# Reshaping a minibinder against an Rrf2 family regulator

The starting design was an 80-residue minibinder with three helices, the first and third of which lay against a bacterial Rrf2 family transcriptional regulator. All structures and outcomes described here were computed, and none was measured.

Target sequence: MHEGMMAFSKSWGYGVRALVHLASSEDSERRWQSGELAEETGLPASYLSKILSSLATAGLLDSARGRGGGVRLATPADKIKLSDIAAATDDLPGEEPSTGAMIGAPETLVAGLSERWQPYRRGLLEYLATTTVADLMDK

Starting binder: SKFEELKKNLKEAKKFLAEIIEILKKLAKENPVSEEIKEAIKKLQEQSEEIQNGNPVEDKMIVYALVKKGFKILKKILSQ

On binder helix 1, Phe16 rested against target Leu113, Arg116 and Trp117, while Glu19 formed a salt bridge to that arginine. Helix 3 ran from binder Val57 and Met61, beside target Trp12, to binder Phe71, against target Val110, Leu113 and Ser114. Each candidate was made from the best design so far, called the parent.

## Val57Leu and Tyr64Phe

Val57Leu with Tyr64Phe was predicted to be tolerated, with no gain, so the parent stayed. Binder Leu57 still touched target Trp12 and Tyr127. Lacking the hydroxyl, binder Phe64 kept target Trp117 and Arg121 but exchanged Pro93 for Tyr120 and Leu124. Contacts lost by binder Glu58 and Met61 may have offset any benefit.

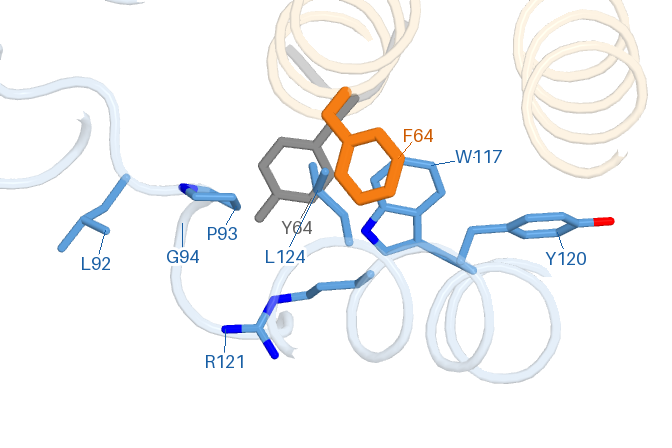
Tyr64Phe near target Trp117 and Arg121, with the old side chain gray, the new one orange and target residues blue. Here and below, any dashes link polar atoms that lie close in one sampled model; the text goes by what most predictions agree on, which may be fewer bonds.

## Gln47Phe and Phe71Leu

Combining Gln47Phe and Phe71Leu was expected to hurt. Binder Gln47 had only grazed target Met5, whereas binder Phe71 had covered a largely nonpolar patch. Leucine may have filled that space less well, but the candidate could not be placed reliably, leaving its contacts unknown.

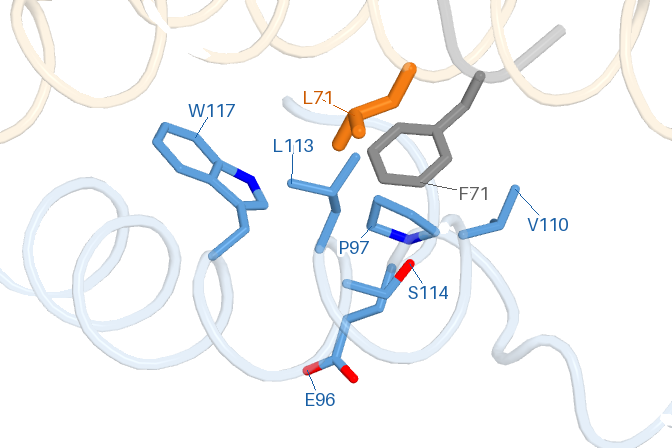
Phe71Leu beside target Val110, Leu113 and Ser114.

## Phe16Asp and Lys69Arg

Phe16Asp with Lys69Arg was predicted to be severely damaging. No dependable binding arrangement emerged. Binder Lys69 had made no consistent contact, so the likelier cause was putting a short, charged side chain where a ring had met target Leu113 and Trp117.

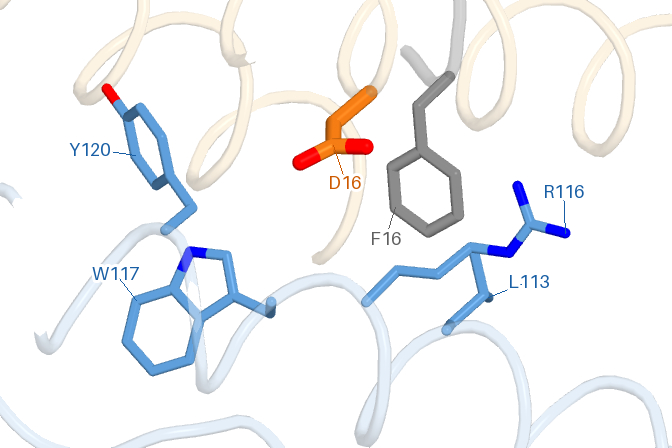
Phe16Asp near target Leu113, Arg116 and Trp117.

## Glu12Phe and Glu58Ser

The replacements Glu12Phe and Glu58Ser were expected to hurt greatly. Binder Glu12 had leaned on target Tyr120, and binder Glu58 on target Trp12 and Gly13. Glutamate can pack through its methylene groups despite its charge, but the new complex was too uncertain to show whether such packing was lost.

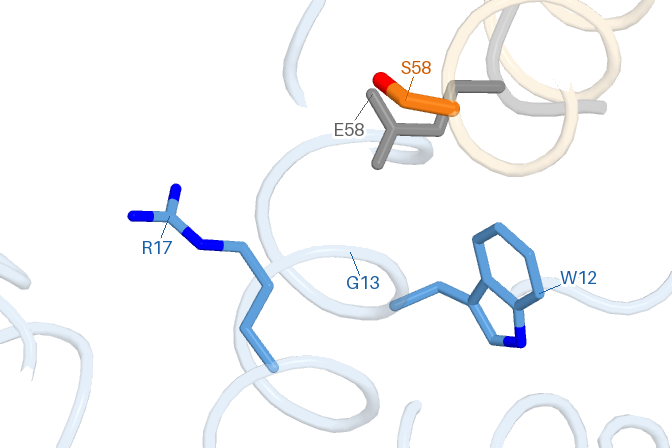
Glu58Ser beside target Trp12, Gly13 and Arg17.

## Phe16Glu and Lys75Gln

Heavy damage was predicted for Phe16Glu with Lys75Gln. Besides removing the binder's Phe16 ring, the pair altered a lysine that had touched target Met102 and hydrogen-bonded to the backbone of target Ser98. Either change could explain why no clear placement was found.

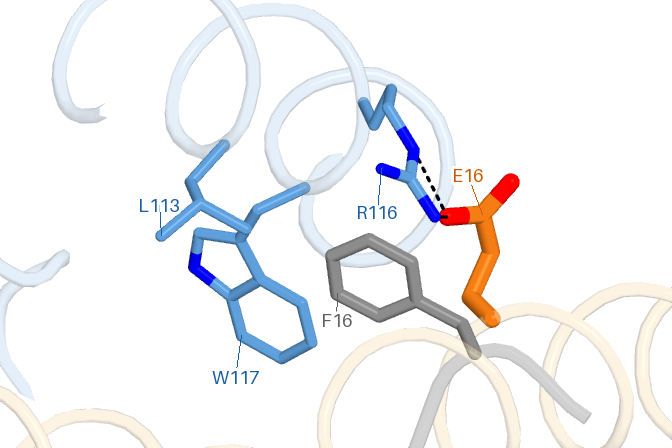
Phe16Glu with target Leu113, Arg116 and Trp117.

## Glu58Leu and Val67Trp

Glu58Leu with Val67Trp was expected to hurt badly. Binder Val67 had already touched target Trp117, so a much larger indole may have crowded the site. The candidate's position was unresolved, however, and the change beside target Trp12 could also have contributed.

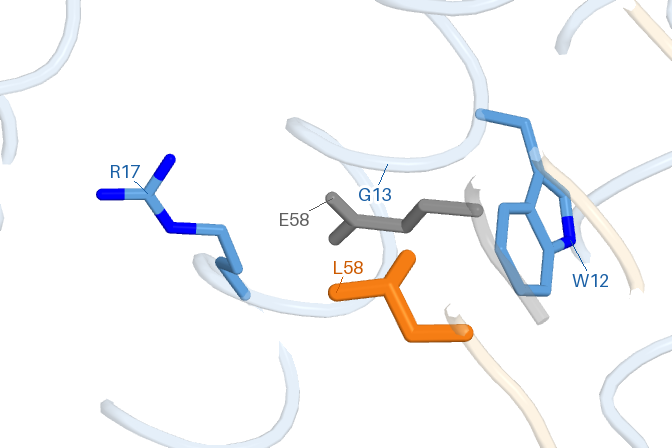
Glu58Leu near target Trp12, Gly13 and Arg17.

## Leu6Val and Met61Lys

Together, Leu6Val and Met61Lys were predicted to be highly damaging. Binder Leu6 had met target Tyr127, while binder Met61 had nestled among target Trp12, Asp91 and Leu124. Shortening the leucine or partly burying a lysine's charge could have been costly, though there was no trustworthy structure to check.

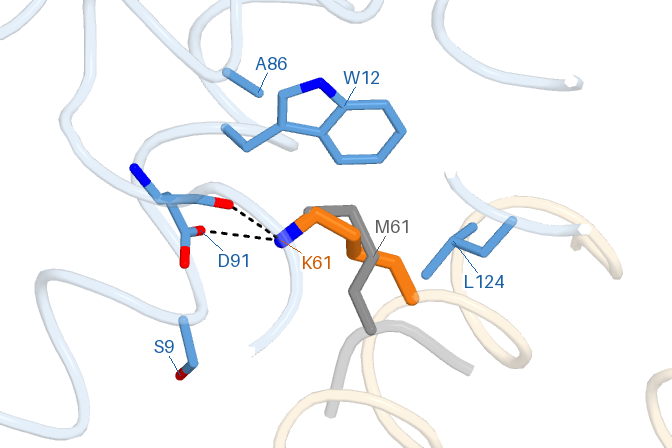
Met61Lys among target Trp12, Asp91 and Leu124.

## Glu58Asn and Phe71Met

The candidate carrying Glu58Asn and Phe71Met was expected to suffer greatly. Its contacts could not be assigned. Asparagine had less reach toward target Trp12, and flexible methionine may have been a poor substitute for a flat ring against target Leu113.

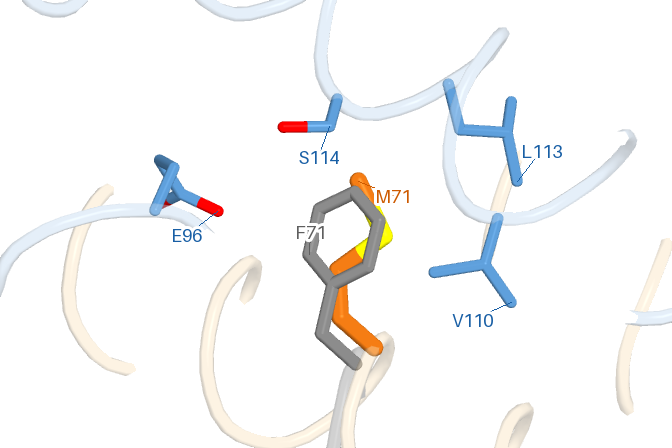
Phe71Met beside target Val110, Leu113 and Ser114.

## Phe16Glu and Ile62Phe

Phe16Glu with Ile62Phe was predicted to be very damaging. The binding geometry was uncertain, and added bulk at binder position 62, beside target Ser9, may have mattered. Still, acidic replacements of binder Phe16 had now fared badly with three different partners, suggesting a need for nonpolar surface there.

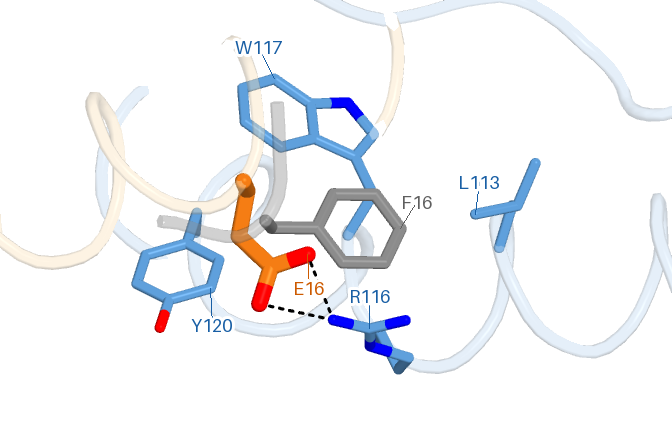
Phe16Glu near target Leu113, Trp117 and Tyr120.

## Tyr64Val and Val67Thr

Tyr64Val with Val67Thr was predicted to be advantageous, and this candidate became the parent. Binder Val64 kept target Pro93 and Trp117 while trading Arg121 for Leu124. Binder Thr67, similar to valine in shape but bearing a hydroxyl, stayed against target Trp117. Less bulk at position 64 may have let the helix settle better, although neither replacement was tested alone.

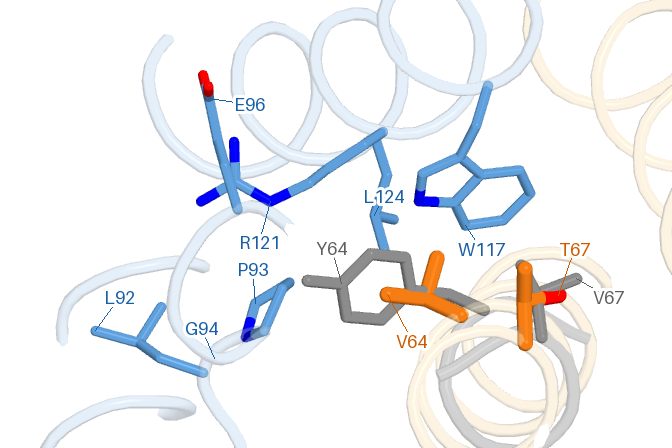
Tyr64Val and Val67Thr with target Pro93, Trp117 and Leu124.

## Asn55Gln and Phe71Gln

Adding Asn55Gln and Phe71Gln was expected to hurt severely. Binder Asn55, in a loop, had no lasting contact, whereas the parent's Phe71 now lay against target Pro97, Leu113, Ser114 and Trp117. A polar amide probably suited that pocket poorly, though the new contacts were indeterminate.

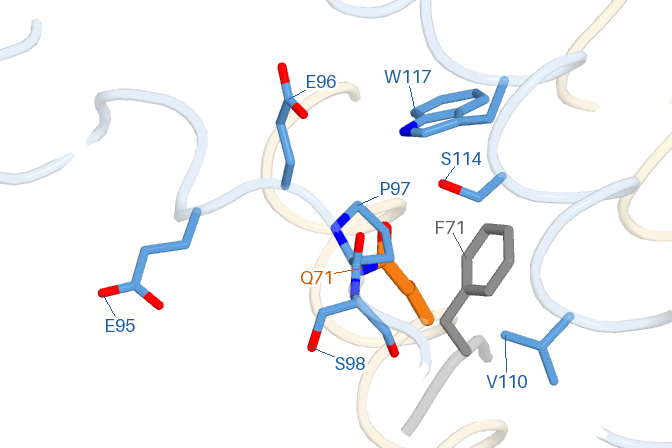
Phe71Gln, overlaid on the parent's pose, near target Pro97, Ser114 and Trp117.

## Ile62Phe and Leu66Phe

Ile62Phe and Leu66Phe were jointly predicted to do great damage. Binder Ile62 had touched target Met6 and Ser9, and binder Leu66 target Met5. Two rigid rings may have crowded the target's N-terminal segment, but no reliable complex was available to confirm this.

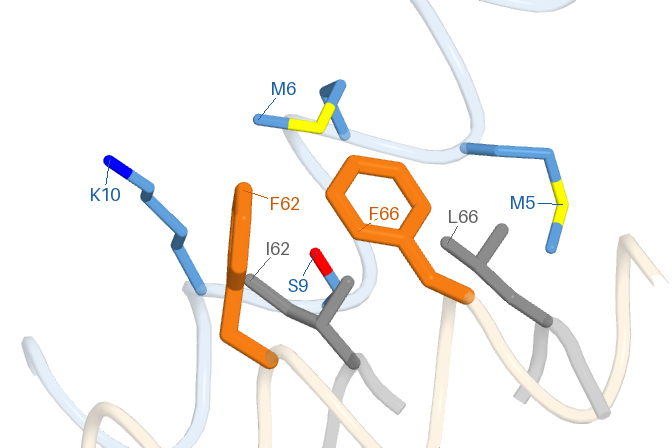
Ile62Phe and Leu66Phe beside target Met5, Met6 and Ser9.

## Glu19Leu and Glu58Gln

Glu19Leu with Glu58Gln was predicted to be strongly damaging. How the candidate sat was unclear. Leucine could not preserve the salt bridge from binder Glu19 to target Arg116, plausibly a greater loss than exchanging an acid for a similarly sized amide beside target Trp12.

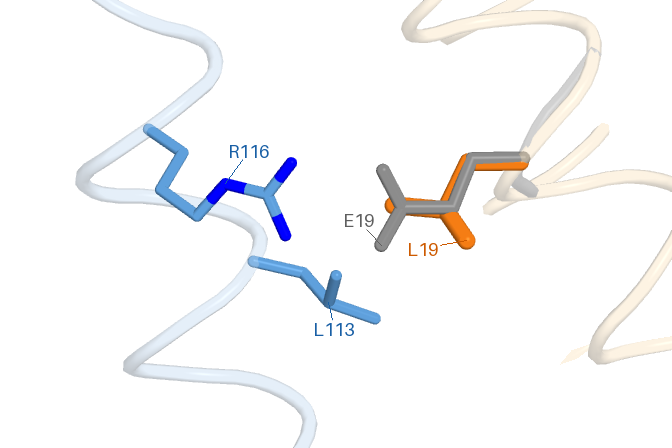
Glu19Leu, superimposed on the parent's pose, with target Leu113 and Arg116.

## Ala13Thr and Phe71Trp

The pair Ala13Thr and Phe71Trp was expected to hurt greatly. Both enlarged binder side chains already in contact, Ala13 with target Tyr120 and Phe71 with the pocket around target Leu113. Overpacking was a possible cause, although the candidate had no well-defined position.

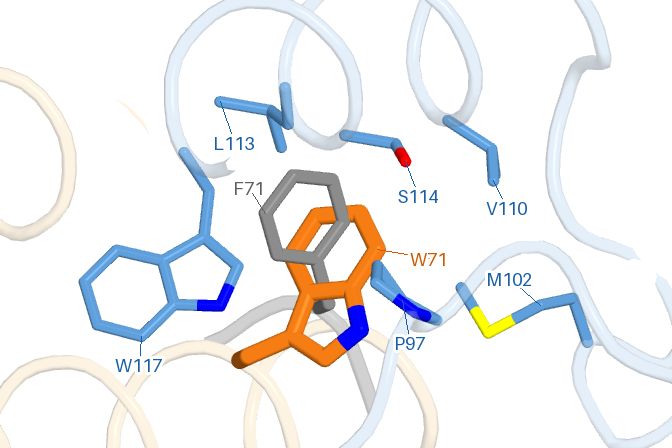
Phe71Trp among target Pro97, Leu113 and Trp117.

## Lys68Asp and Lys75Ile

Lys68Asp with Lys75Ile was expected to help, and both were carried forward. Binder Lys68 had touched target Gly94; the aspartate instead met target Pro97 and formed a salt bridge with target Arg121. Binder Ile75 gave up the hydrogen bond to target Ser98, kept Val110 and added Pro97, Thr99 and Met102.

Neighboring binder residues also gained contacts: Val64 with target Arg121, Phe71 with target Val110 and Lys72 with target Pro97. Better charge matching, broader nonpolar packing or both could have produced the gain.

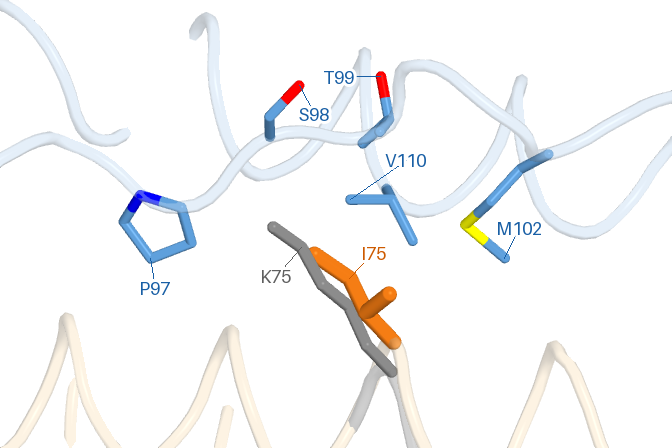
Lys75Ile with target Pro97, Thr99, Met102 and Val110.

## Val57Ile and Lys60Met

An advantage was predicted for Val57Ile with Lys60Met, making this candidate the parent. Binder Ile57 retained target Trp12 and Tyr127. Binder Met60 lost the lysine's hydrogen bond to the backbone of target Tyr120 but still lay against that residue and Leu124. Elsewhere, binder Leu66 reached target Phe8, and binder Ala13 parted from target Tyr120. With their packing partners unchanged, the new side chains may simply have matched this hydrophobic surface better.

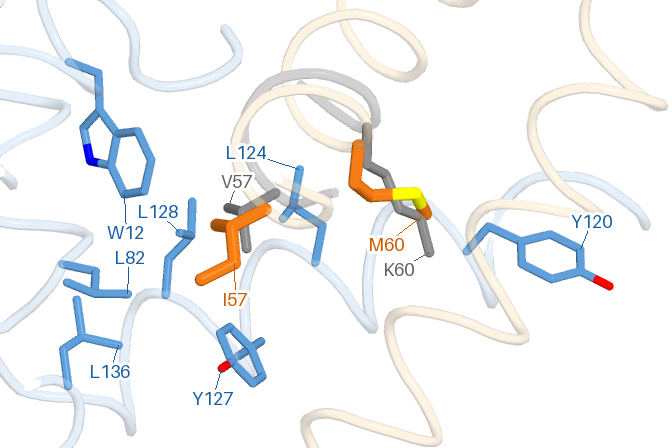
Val57Ile and Lys60Met near target Trp12, Tyr120, Leu124 and Tyr127.

## Gln47His and Glu58Gln

Gln47His with Glu58Gln was expected to make little difference, and the parent was kept. Binder position 47 shifted from target Phe8 to Met5. Binder Gln58 held target Trp12, left Gly13 and hydrogen-bonded to the backbone of Ser9. Binder Ile62 also gained target Ser9, but it and Leu66 lost target Phe8, perhaps cancelling the benefit.

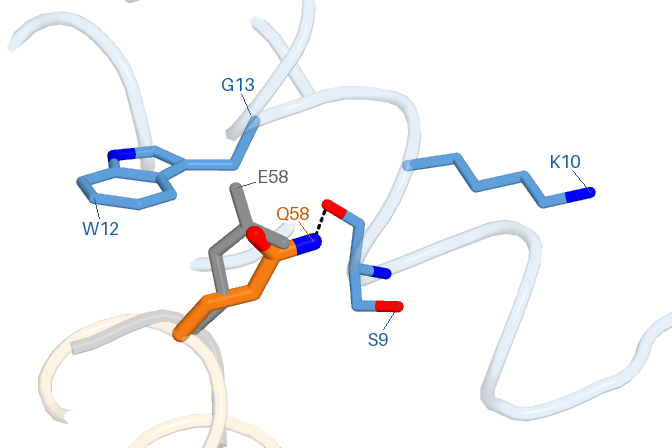
Glu58Gln beside target Ser9, Trp12 and Gly13.

## Lys43Glu and Glu58Gln

Lys43Glu with Glu58Gln was predicted to be tolerated, without displacing the parent. Binder position 43 made no stable contact with either charge. Binder Gln58 kept target Trp12 but not Gly13, and binder Ile62 picked up target Ser9. This repeated tolerance of glutamine suggested that Glu19Leu had caused the damage in the earlier pairing, albeit in a different parent.

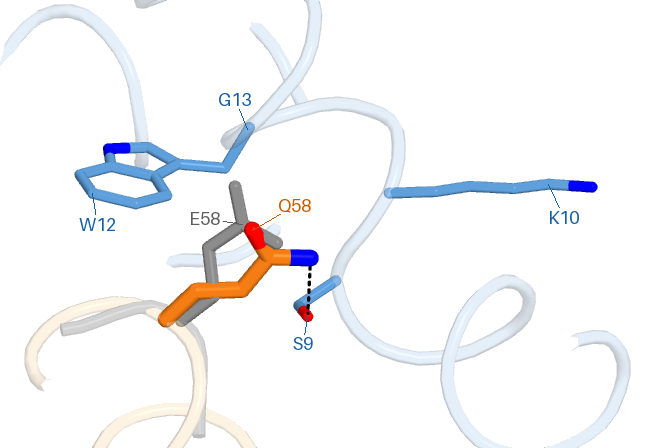
Glu58Gln with target Ser9, Lys10 and Trp12.

## Ile62Thr and Val64Ala

Ile62Thr with Val64Ala was expected neither to help nor to hurt, and was not adopted. Binder Thr62 exchanged contact with target Phe8 for a backbone hydrogen bond to target Ser9. Binder Ala64 kept target Pro93 and Trp117 but lost Arg121 and Leu124. The binder's Asp68 traded its salt bridge for a hydrogen bond to the backbone of target Gly94, while binder Phe71 and Lys72 shed some packing. The contacts did not readily explain why these losses cost so little.

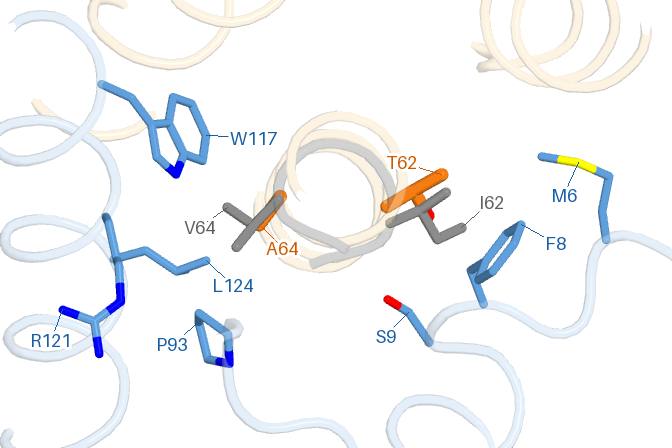
Val64Ala and Ile62Thr near target Phe8, Ser9, Pro93 and Trp117.

## The resulting design

The best design carried Val57Ile, Lys60Met, Tyr64Val, Val67Thr, Lys68Asp and Lys75Ile, all on helix 3. It was predicted to be far better than the start, and its interface was modelled with confidence.

Final binder: SKFEELKKNLKEAKKFLAEIIEILKKLAKENPVSEEIKEAIKKLQEQSEEIQNGNPIEDMMIVVALTDKGFKILIKILSQ

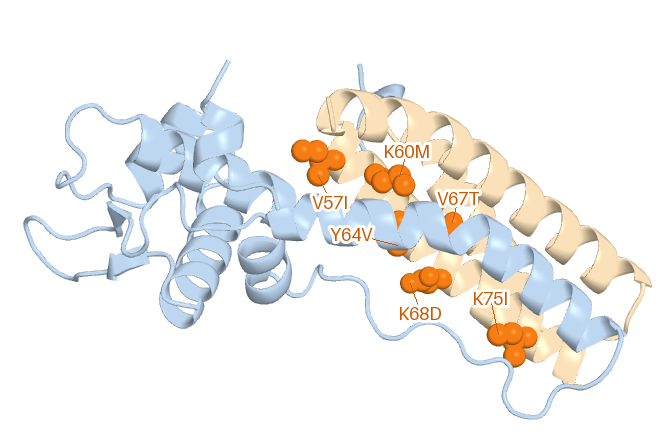
The final complex, with the target pale blue, the binder pale orange and side chains that differ from the start as orange spheres.

## What the target wants from a binder

The predictions favored phenylalanine at binder positions 16 and 71, both against target Leu113 and Trp117, with binder Glu19 pairing with target Arg116. They also favored nonpolar side chains along helix 3: Ile57, Met60 and Met61 over the target surface around Trp12 and Leu124, and Ile75 against target Pro97, Met102 and Val110. Between these patches, the preferred binder had compact Val64 and Thr67 and an acidic Asp68, although its salt bridge to target Arg121 appeared dispensable. Binder position 64 accepted several sizes, and position 58 accepted glutamine as well as glutamate.

The predictions disfavored candidates with an acid at binder position 16, lysine at 61, leucine at 19, added aromatic bulk at 62, 66 or 67, or any tested substitute for Phe71. Because replacements always came in pairs, these preferences remain inferences, best supported for keeping the two phenylalanines.